Editing a minibinder against a PaaI family thioesterase

The target was a PaaI family thioesterase from Bacillaceae.

Target sequence: MGMDNKIIKKMNGLLTHASDEDKGVIYQILEGIHDKNEGLYTTYITSFMKTSMEIRNDVLIMSIPISPFLHNSVDIVHGGFTATLADTAMGTLVNRKISHEVVAVTSEMKLNYIAPGVGNELRCEAKILHLGSKTSVTEAKIYNDKGTLIVAASGSFYLIPRTKKKD

Starting binder sequence: SRSLFERILEDEEFQRRVRELLERAKDGSPRAKFDLDFDGRRFKVVLRVFYDDDGEYVLLQIRIKAGDDEFQKVFRIRR

Co-folded model of the target and the binder:
Amino acid sequence: MGMDNKIIKKMNGLLTHASDEDKGVIYQILEGIHDKNEGLYTTYITSFMKTSMEIRNDVLIMSIPISPFLHNSVDIVHGGFTATLADTAMGTLVNRKISHEVVAVTSEMKLNYIAPGVGNELRCEAKILHLGSKTSVTEAKIYNDKGTLIVAASGSFYLIPRTKKKD
Amino acid sequence: SRSLFERILEDEEFQRRVRELLERAKDGSPRAKFDLDFDGRRFKVVLRVFYDDDGEYVLLQIRIKAGDDEFQKVFRIRR
């Protein structure tokens, strides 16, 4: 049985008993694959998370909608997803501020989980604290749509030469 | 209060350009690139439209840039 037929069979089985929540998650994944294939996102993770961003006055704001896809077992956004959001926001900001000849890669990140990730949206605000020739130090704060501080993060990045053609 | 980019998204000329693009988007993936004067600054705007496979939604990618300030978001708009 080819992969296409396995996928169809699995989907039919899932939909036989799927809850409305299950269907919502399935559809979000299908949307994410489509959007990535169209080039709206460059990675599956950002497409599934539906990131948006803006940069103003050297602050990067990256936002994601909260949905069951992101939940842990008690319907709070999983700490791994808030970590991914913070890492993506800080890394994106650093990469916007450096020469195209280099790329920023995460060296370290620390997160303090201050409040449960609940609400309709998470908003991550990232800033560069230091940008040198070889390293960068950043901070990020994640808020929900009510302005509650969910996560406080710090990060450090190495700046390494960009390899052509495979990045 | 609303952010700069939230105010730009509500600007009459911006909205007019989006409506024009969505009208042209009946077949294909049309794009628009234009300058927008807003609050004494000039913003470069790129709009791209993509179709959802099932035809229920259209996808609008909005990119707005002025110097180091930028905005990017994908909207799903019901047809």

All structures and outcomes here were computed from models of the interface, not measured.

For the binder carrying Leu59→Lys + Gln72→Glu, predicted association with the target was favored over the starting design. On the binder's third strand, Leu59 had rested against target Leu40. Lysine kept that contact and formed salt bridges with target Glu31 and Asp35, while binder Arg76 lost its bridge to Asp35. Position 72 kept its backbone hydrogen bond to target Met53. Charge pairing probably helped, though neither edit was tested alone. This mutant became the current lead.

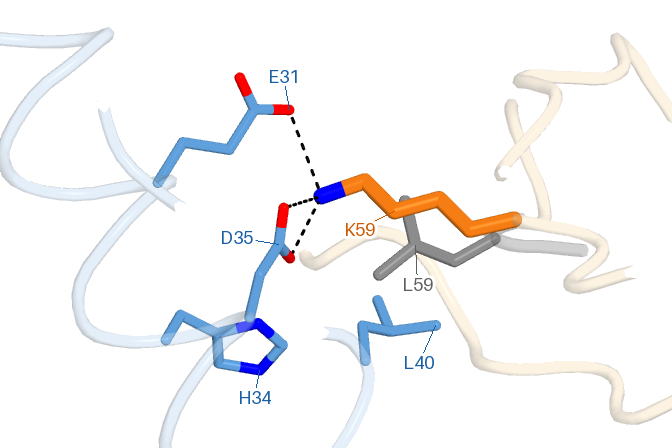
Leu59→Lys near target Glu31, His34, Asp35 and Leu40, with the old side chain gray, the new one orange and target residues blue. Only one of the repeated predictions is pictured each time, with dashes for its possible hydrogen bonds; the text counts only contacts that most of the models share.

For Asp53→Asn + Lys59→Tyr + Asp69→Leu + Phe71→Met, the model expected binding to fall far below the current lead's. No reliable complex emerged, leaving no new contacts to inspect. The edits removed the charges through which binder Lys59 paired with target Glu31 and Asp35, and binder Asp69 with target Arg56, a plausible cause.

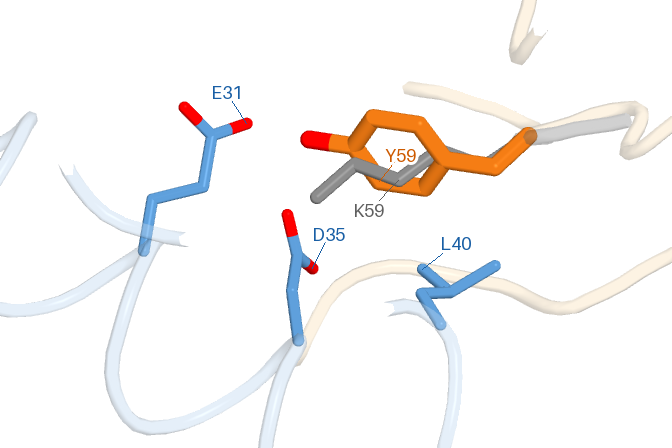
Lys59→Tyr, overlaid on the earlier design's pose, near target Glu31, Asp35 and Leu40.

The Ser3→Gly + Phe5→Tyr mutant's affinity was estimated to be lower than the current lead's. Tyrosine lay against target Glu54 as phenylalanine had, while glycine lost serine's faint contact there. Elsewhere, binder Asp69 lost its salt bridge to target Arg56 and binder Val74 left target Tyr41, so the cost may have been indirect.

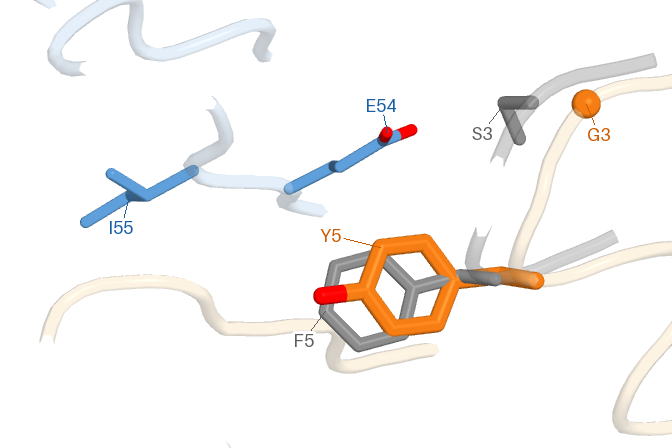
Phe5→Tyr and Ser3→Gly near target Glu54 and Ile55.

Binding after Leu4→Trp + Ser29→His was predicted to be weaker. In the binder's first helix, tryptophan still leaned on target Arg56, but that arginine's salt bridge with binder Asp69 disappeared, perhaps disturbed by the bulky ring. In a binder loop, His29 lost serine's glancing contact with target Glu38.

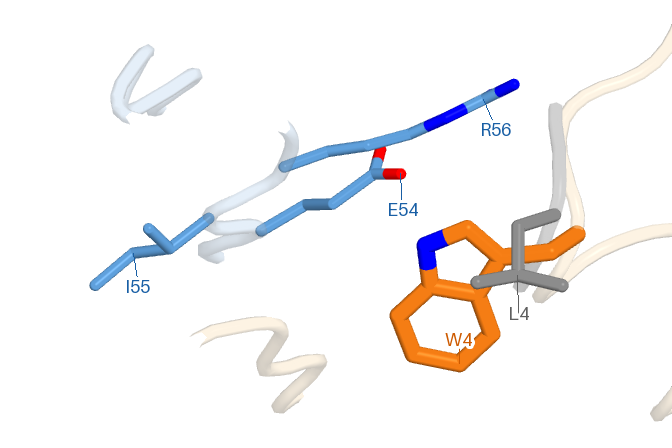
Leu4→Trp near target Glu54, Ile55 and Arg56.

Phe50→Met + Glu70→Pro rendered the binder far less sticky in the prediction, with no dependable placement on the target. Binder Phe50 had covered target Glu38 and Leu40. Glu70, on the binder's fourth strand, had made a salt bridge to target Arg96 and a backbone hydrogen bond with target Ile55. Proline lacks both the charge and a backbone NH, making it the likelier culprit.

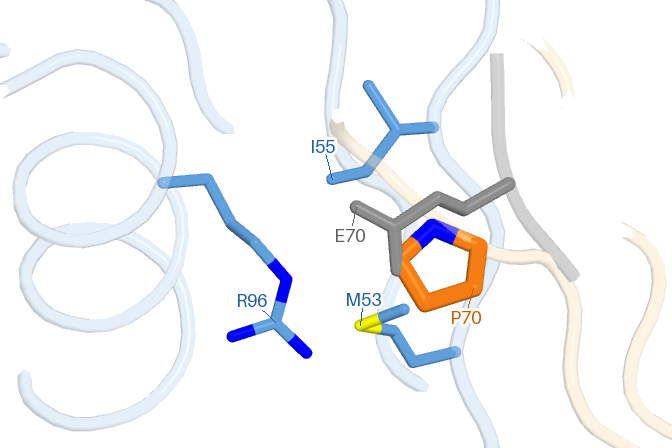
Glu70→Pro, overlaid on the earlier design's pose, near target Met53, Ile55 and Arg96.

With Leu4→Phe + Arg48→Gln + Arg63→Glu + Glu72→Val, modelled association was strongly disfavored relative to the current lead. Phe4 still met target Arg56, Val72 kept the backbone bond to target Met53, and neither Gln48 nor Glu63 held a steady contact. These modest local changes hardly explained the drop, but elsewhere the binder lost the Asp69 salt bridge and some packing against target Leu40 and Tyr41.

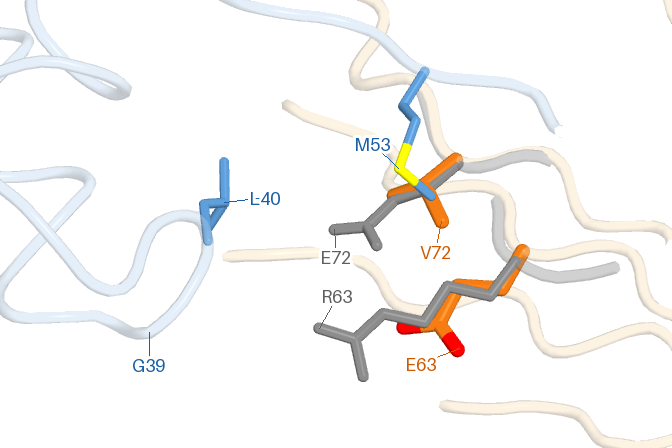
Glu72→Val and Arg63→Glu near target Gly39, Leu40 and Met53.

For Asp52→Ile + Glu72→Gln, the model expected binding to hold, and the current lead stayed. Isoleucine removed a negative loop charge near target Glu31 but only grazed target His34. Restoring Gln72 preserved the backbone bond to target Met53, hinting that Lys59 had supplied the earlier gain.

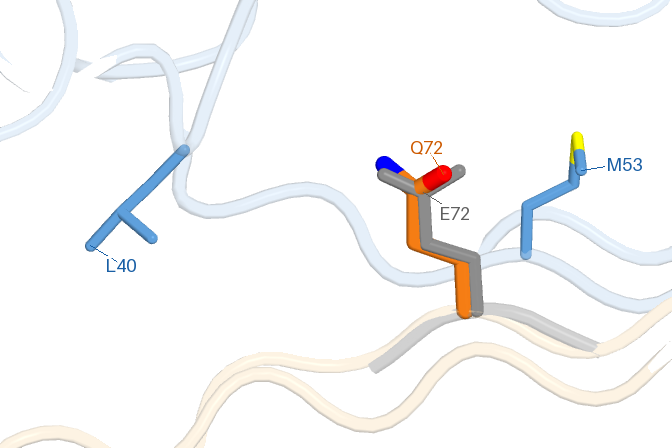
Glu72→Gln near target Leu40 and Met53.

The Leu4→Phe + Asp69→Ala + Glu70→Gln + Arg76→Met mutant's affinity was estimated to be far below the current lead's. Phe4 kept its contact with target Arg56, but the other edits removed salt bridges to target Arg56, Arg96 and Glu31, respectively. Gln70 still hydrogen-bonded to Arg96 and the target's Ile55 backbone, which suggested that neutral contacts could not make up for the combined loss of charge pairs.

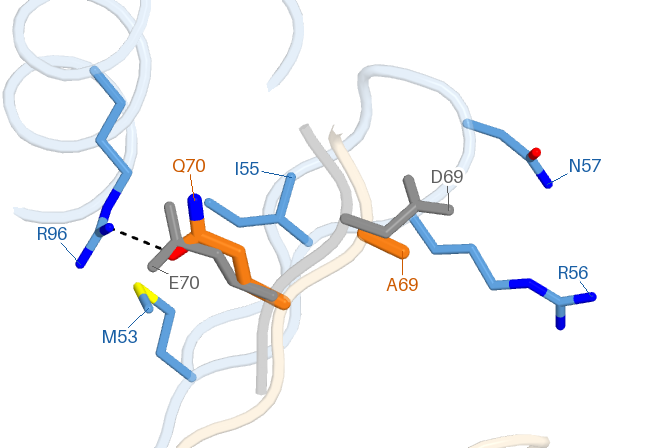
Glu70→Gln and Asp69→Ala near target Met53, Ile55, Arg56, Asn57 and Arg96.

Binding after Arg48→Leu + Glu72→Asp was computed to be weaker. Leucine lost arginine's light contact with target Glu38 and Gly39, while Asp72 kept the backbone bond. Binder Gln61 also lost its hydrogen bond to the target's Leu40 backbone, and binder Val74 parted from target Tyr41, suggesting a looser hold on that target loop.

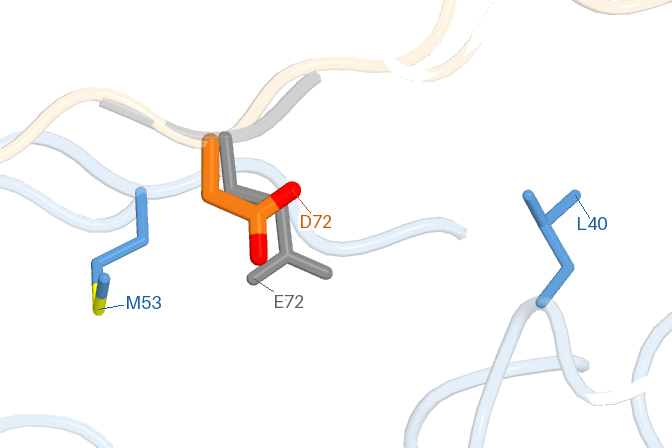
Glu72→Asp near target Leu40 and Met53.

Val18→Ala + Arg48→Lys + Phe50→Val + Asp53→Leu made the binder stickier in the model. On its second strand, Lys48 hydrogen-bonded to the target's Glu38 backbone, which arginine had only brushed, and the smaller Val50 kept contact with target Glu38 and Leu40. Leu53 settled against target His34, which aspartate had merely skimmed, and binder Tyr51 regained a backbone hydrogen bond to that histidine. Position 18 stayed off the interface. A closer fit around His34 and Glu38 plausibly helped, though no edit could be credited alone. This mutant became the current lead.

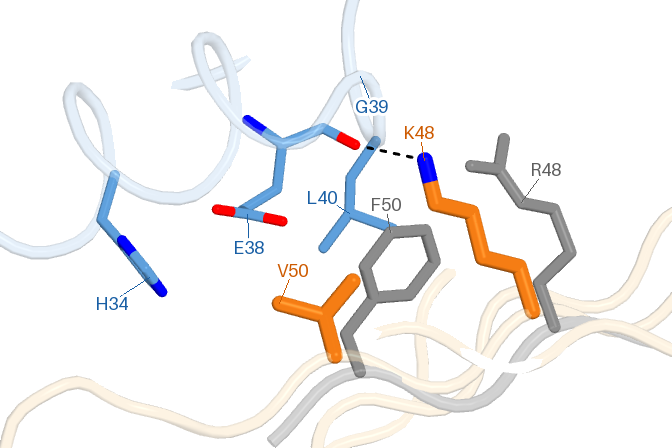
Phe50→Val and Arg48→Lys near target His34, Glu38, Gly39 and Leu40.

For the binder carrying Arg2→Leu + Val49→Ala, predicted association was on par with the current lead. Neither position engaged the target steadily before or after, consistent with the neutral result. The edits were not kept.

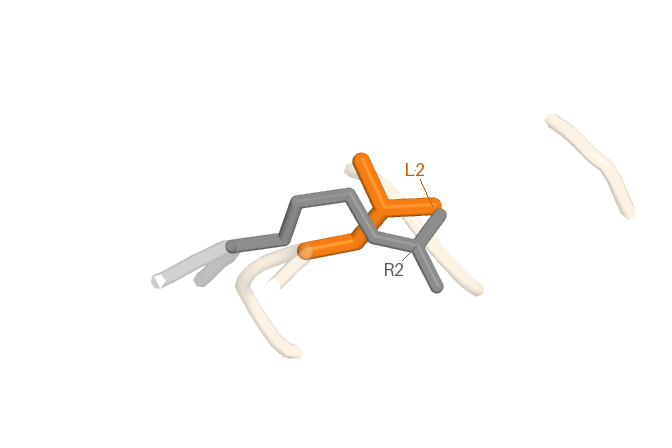
Arg2→Leu, with no target residue close enough to be drawn.

For Phe5→Asn + Lys59→Arg + Phe71→Leu + Val74→Leu, the model expected binding to fall steeply. Arg59 preserved the salt bridges to target Glu31 and Asp35, Leu74 still met target Leu40 and Tyr41, and position 71 remained marginal. However, Asn5 scarcely reached target Glu54, where phenylalanine had rested. Binder Asp54, Asp69 and Lys73 also lost interactions with target Tyr27, Arg56 and Ser52, respectively, suggesting a widespread loosening.

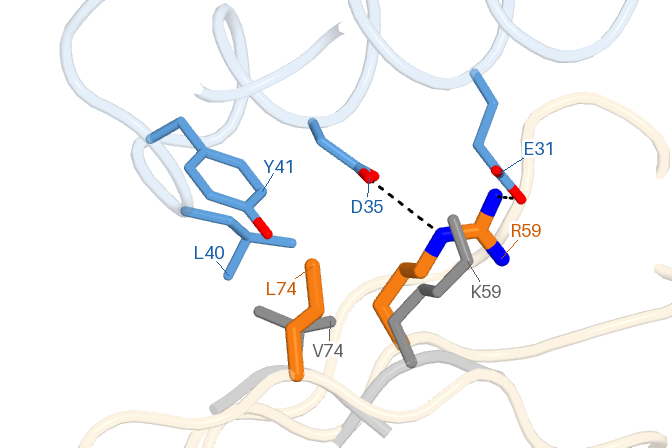
Lys59→Arg and Val74→Leu near target Glu31, Asp35, Leu40 and Tyr41.

The Asp52→Ser + Glu72→Asp mutant's affinity was estimated to be close to that of the current lead, which was retained. Removing the binder's negative charge beside target Glu31 again brought no clear gain, even though binder Leu53 picked up contacts with target Leu30 and Glu31. Asp72 kept its backbone bond, pointing to Leu48 as the likelier problem when Asp72 was tried before.

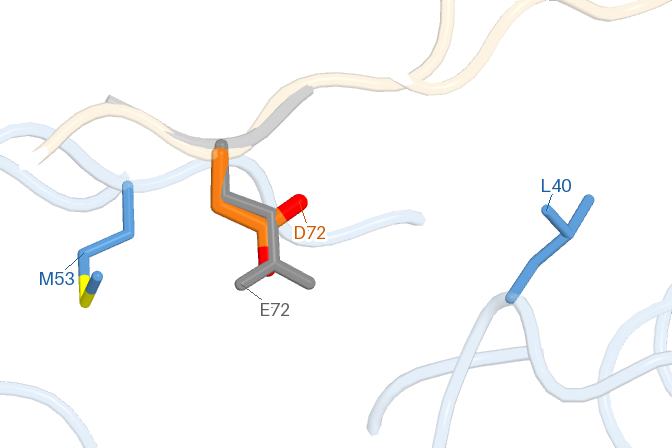
Glu72→Asp near target Leu40 and Met53.

Binding after Phe71→Val + Val74→Leu was predicted to be weaker. Val71 made fuller contact with target Glu54, and Leu74 stayed against target Leu40 and Tyr41. Yet binder Phe5 left Glu54, binder Lys73 left target Ser52, and the Asp69 salt bridge broke. The last two losses had also occurred when positions 71 and 74 changed together before, so these side chains may help seat the fourth strand.

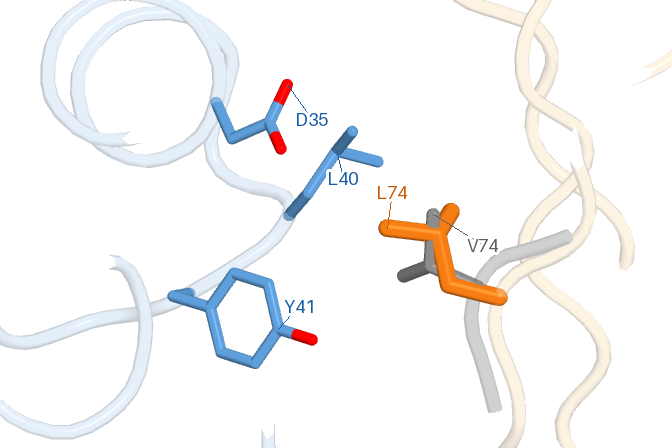
Val74→Leu near target Asp35, Leu40 and Tyr41.

Asp68→Tyr + Asp69→Leu + Lys73→Gln + Arg76→Asn left the binder much less sticky in the prediction, and its pose shifted. Gln73 still touched target Ser52, and position 76 was already peripheral. Replacing the aspartates erased salt bridges to target Lys97 and Arg56, probably outweighing any relief from binder Asp68 sitting near target Asp58.

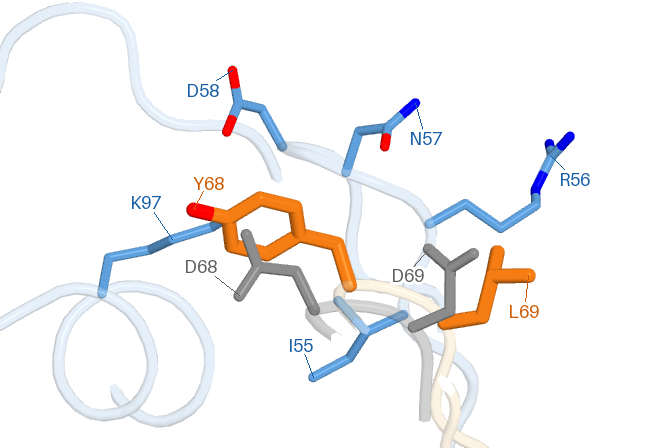
Asp68→Tyr and Asp69→Leu near target Ile55, Arg56, Asn57, Asp58 and Lys97.

With Lys48→Pro + Leu53→Val + Asp69→Tyr + Phe71→Tyr, computed association was heavily disfavored relative to the current lead. Val53 touched target Tyr27 and His34, and both tyrosines lay against target Glu54, which binder Phe5 no longer met. The added packing apparently could not offset losing Lys48's hydrogen bond to target Glu38 and Asp69's salt bridge to target Arg56.

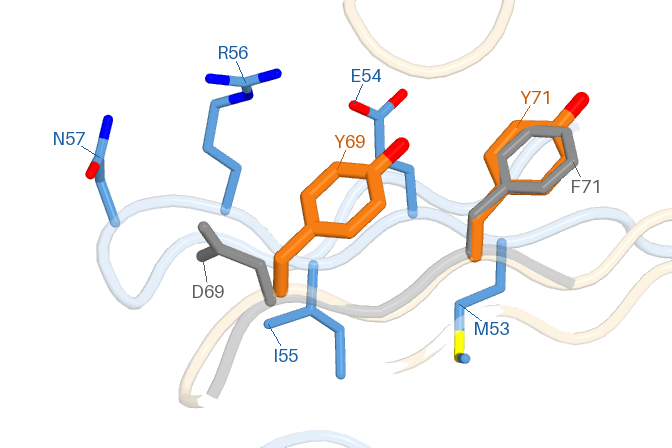
Asp69→Tyr and Phe71→Tyr near target Met53, Glu54, Ile55, Arg56 and Asn57.

For Leu4→Asp + Lys48→Leu + Leu53→Gln + Asp69→Ser, the model expected binding to drop sharply. Asp4 lost leucine's contact with target Arg56, and Ser69 only skimmed that arginine, without a salt bridge. Gln53 let go of target His34, while Leu48 traded its hydrogen bond for packing against target Gly39 and Leu40. Losses at both ends of the interface probably added up.

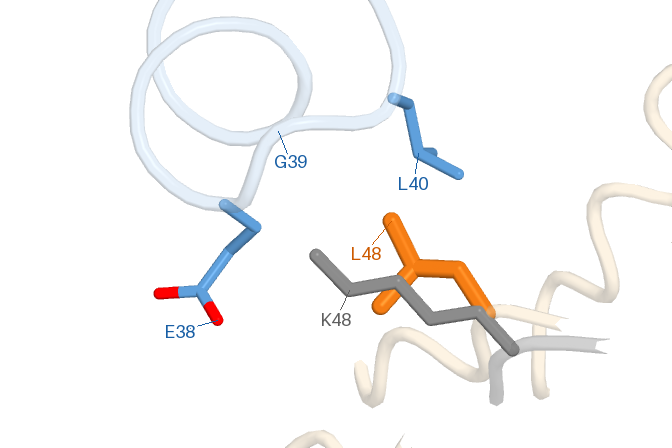
Lys48→Leu near target Glu38, Gly39 and Leu40.

The best design overall therefore carried Val18→Ala + Arg48→Lys + Phe50→Val + Asp53→Leu + Leu59→Lys + Gln72→Glu. It had a confidently modelled interface and was predicted to bind far better than the starting design.

Final binder sequence: SRSLFERILEDEEFQRRARELLERAKDGSPRAKFDLDFDGRRFKVVLKVVYDLDGEYVKLQIRIKAGDDEFEKVFRIRR

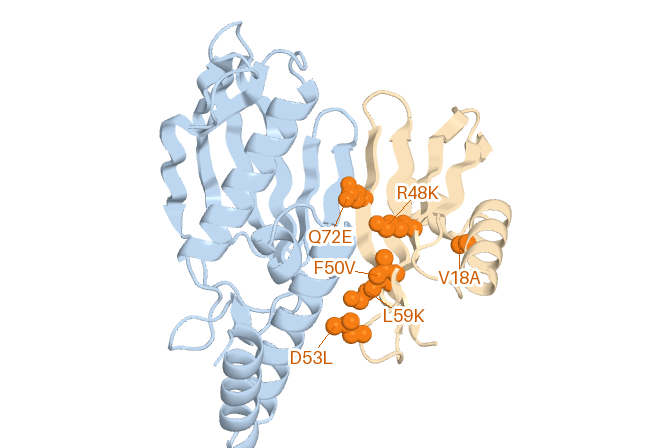
The final complex, with the target pale blue, the binder pale orange and side chains differing from the start as orange spheres.

Taken together, the predictions favored a binder that matched the target's charges: lysine at binder position 59 facing target Glu31 and Asp35, and acidic residues at 68, 69 and 70 facing target Lys97, Arg56 and Arg96. Every mutant replacing Asp69 fared far worse, although each carried other edits too. Binder positions 70 and 72 paired through their backbones with target Ile55 and Met53, a bond that survived every side chain tried at 72.

Around these, the predictions favored Leu4 against target Arg56, Phe5 against target Glu54, Leu53 against target His34, and compact valines at 50 and 74 against target Leu40, with Lys48 and Gln61 hydrogen-bonding to that target loop's backbone. Binder positions 2, 49 and 52 appeared tolerant. The changes to avoid, judging from combined edits, were neutralizing the paired charges, putting proline in the contacting strands, and enlarging Leu4 or Val74.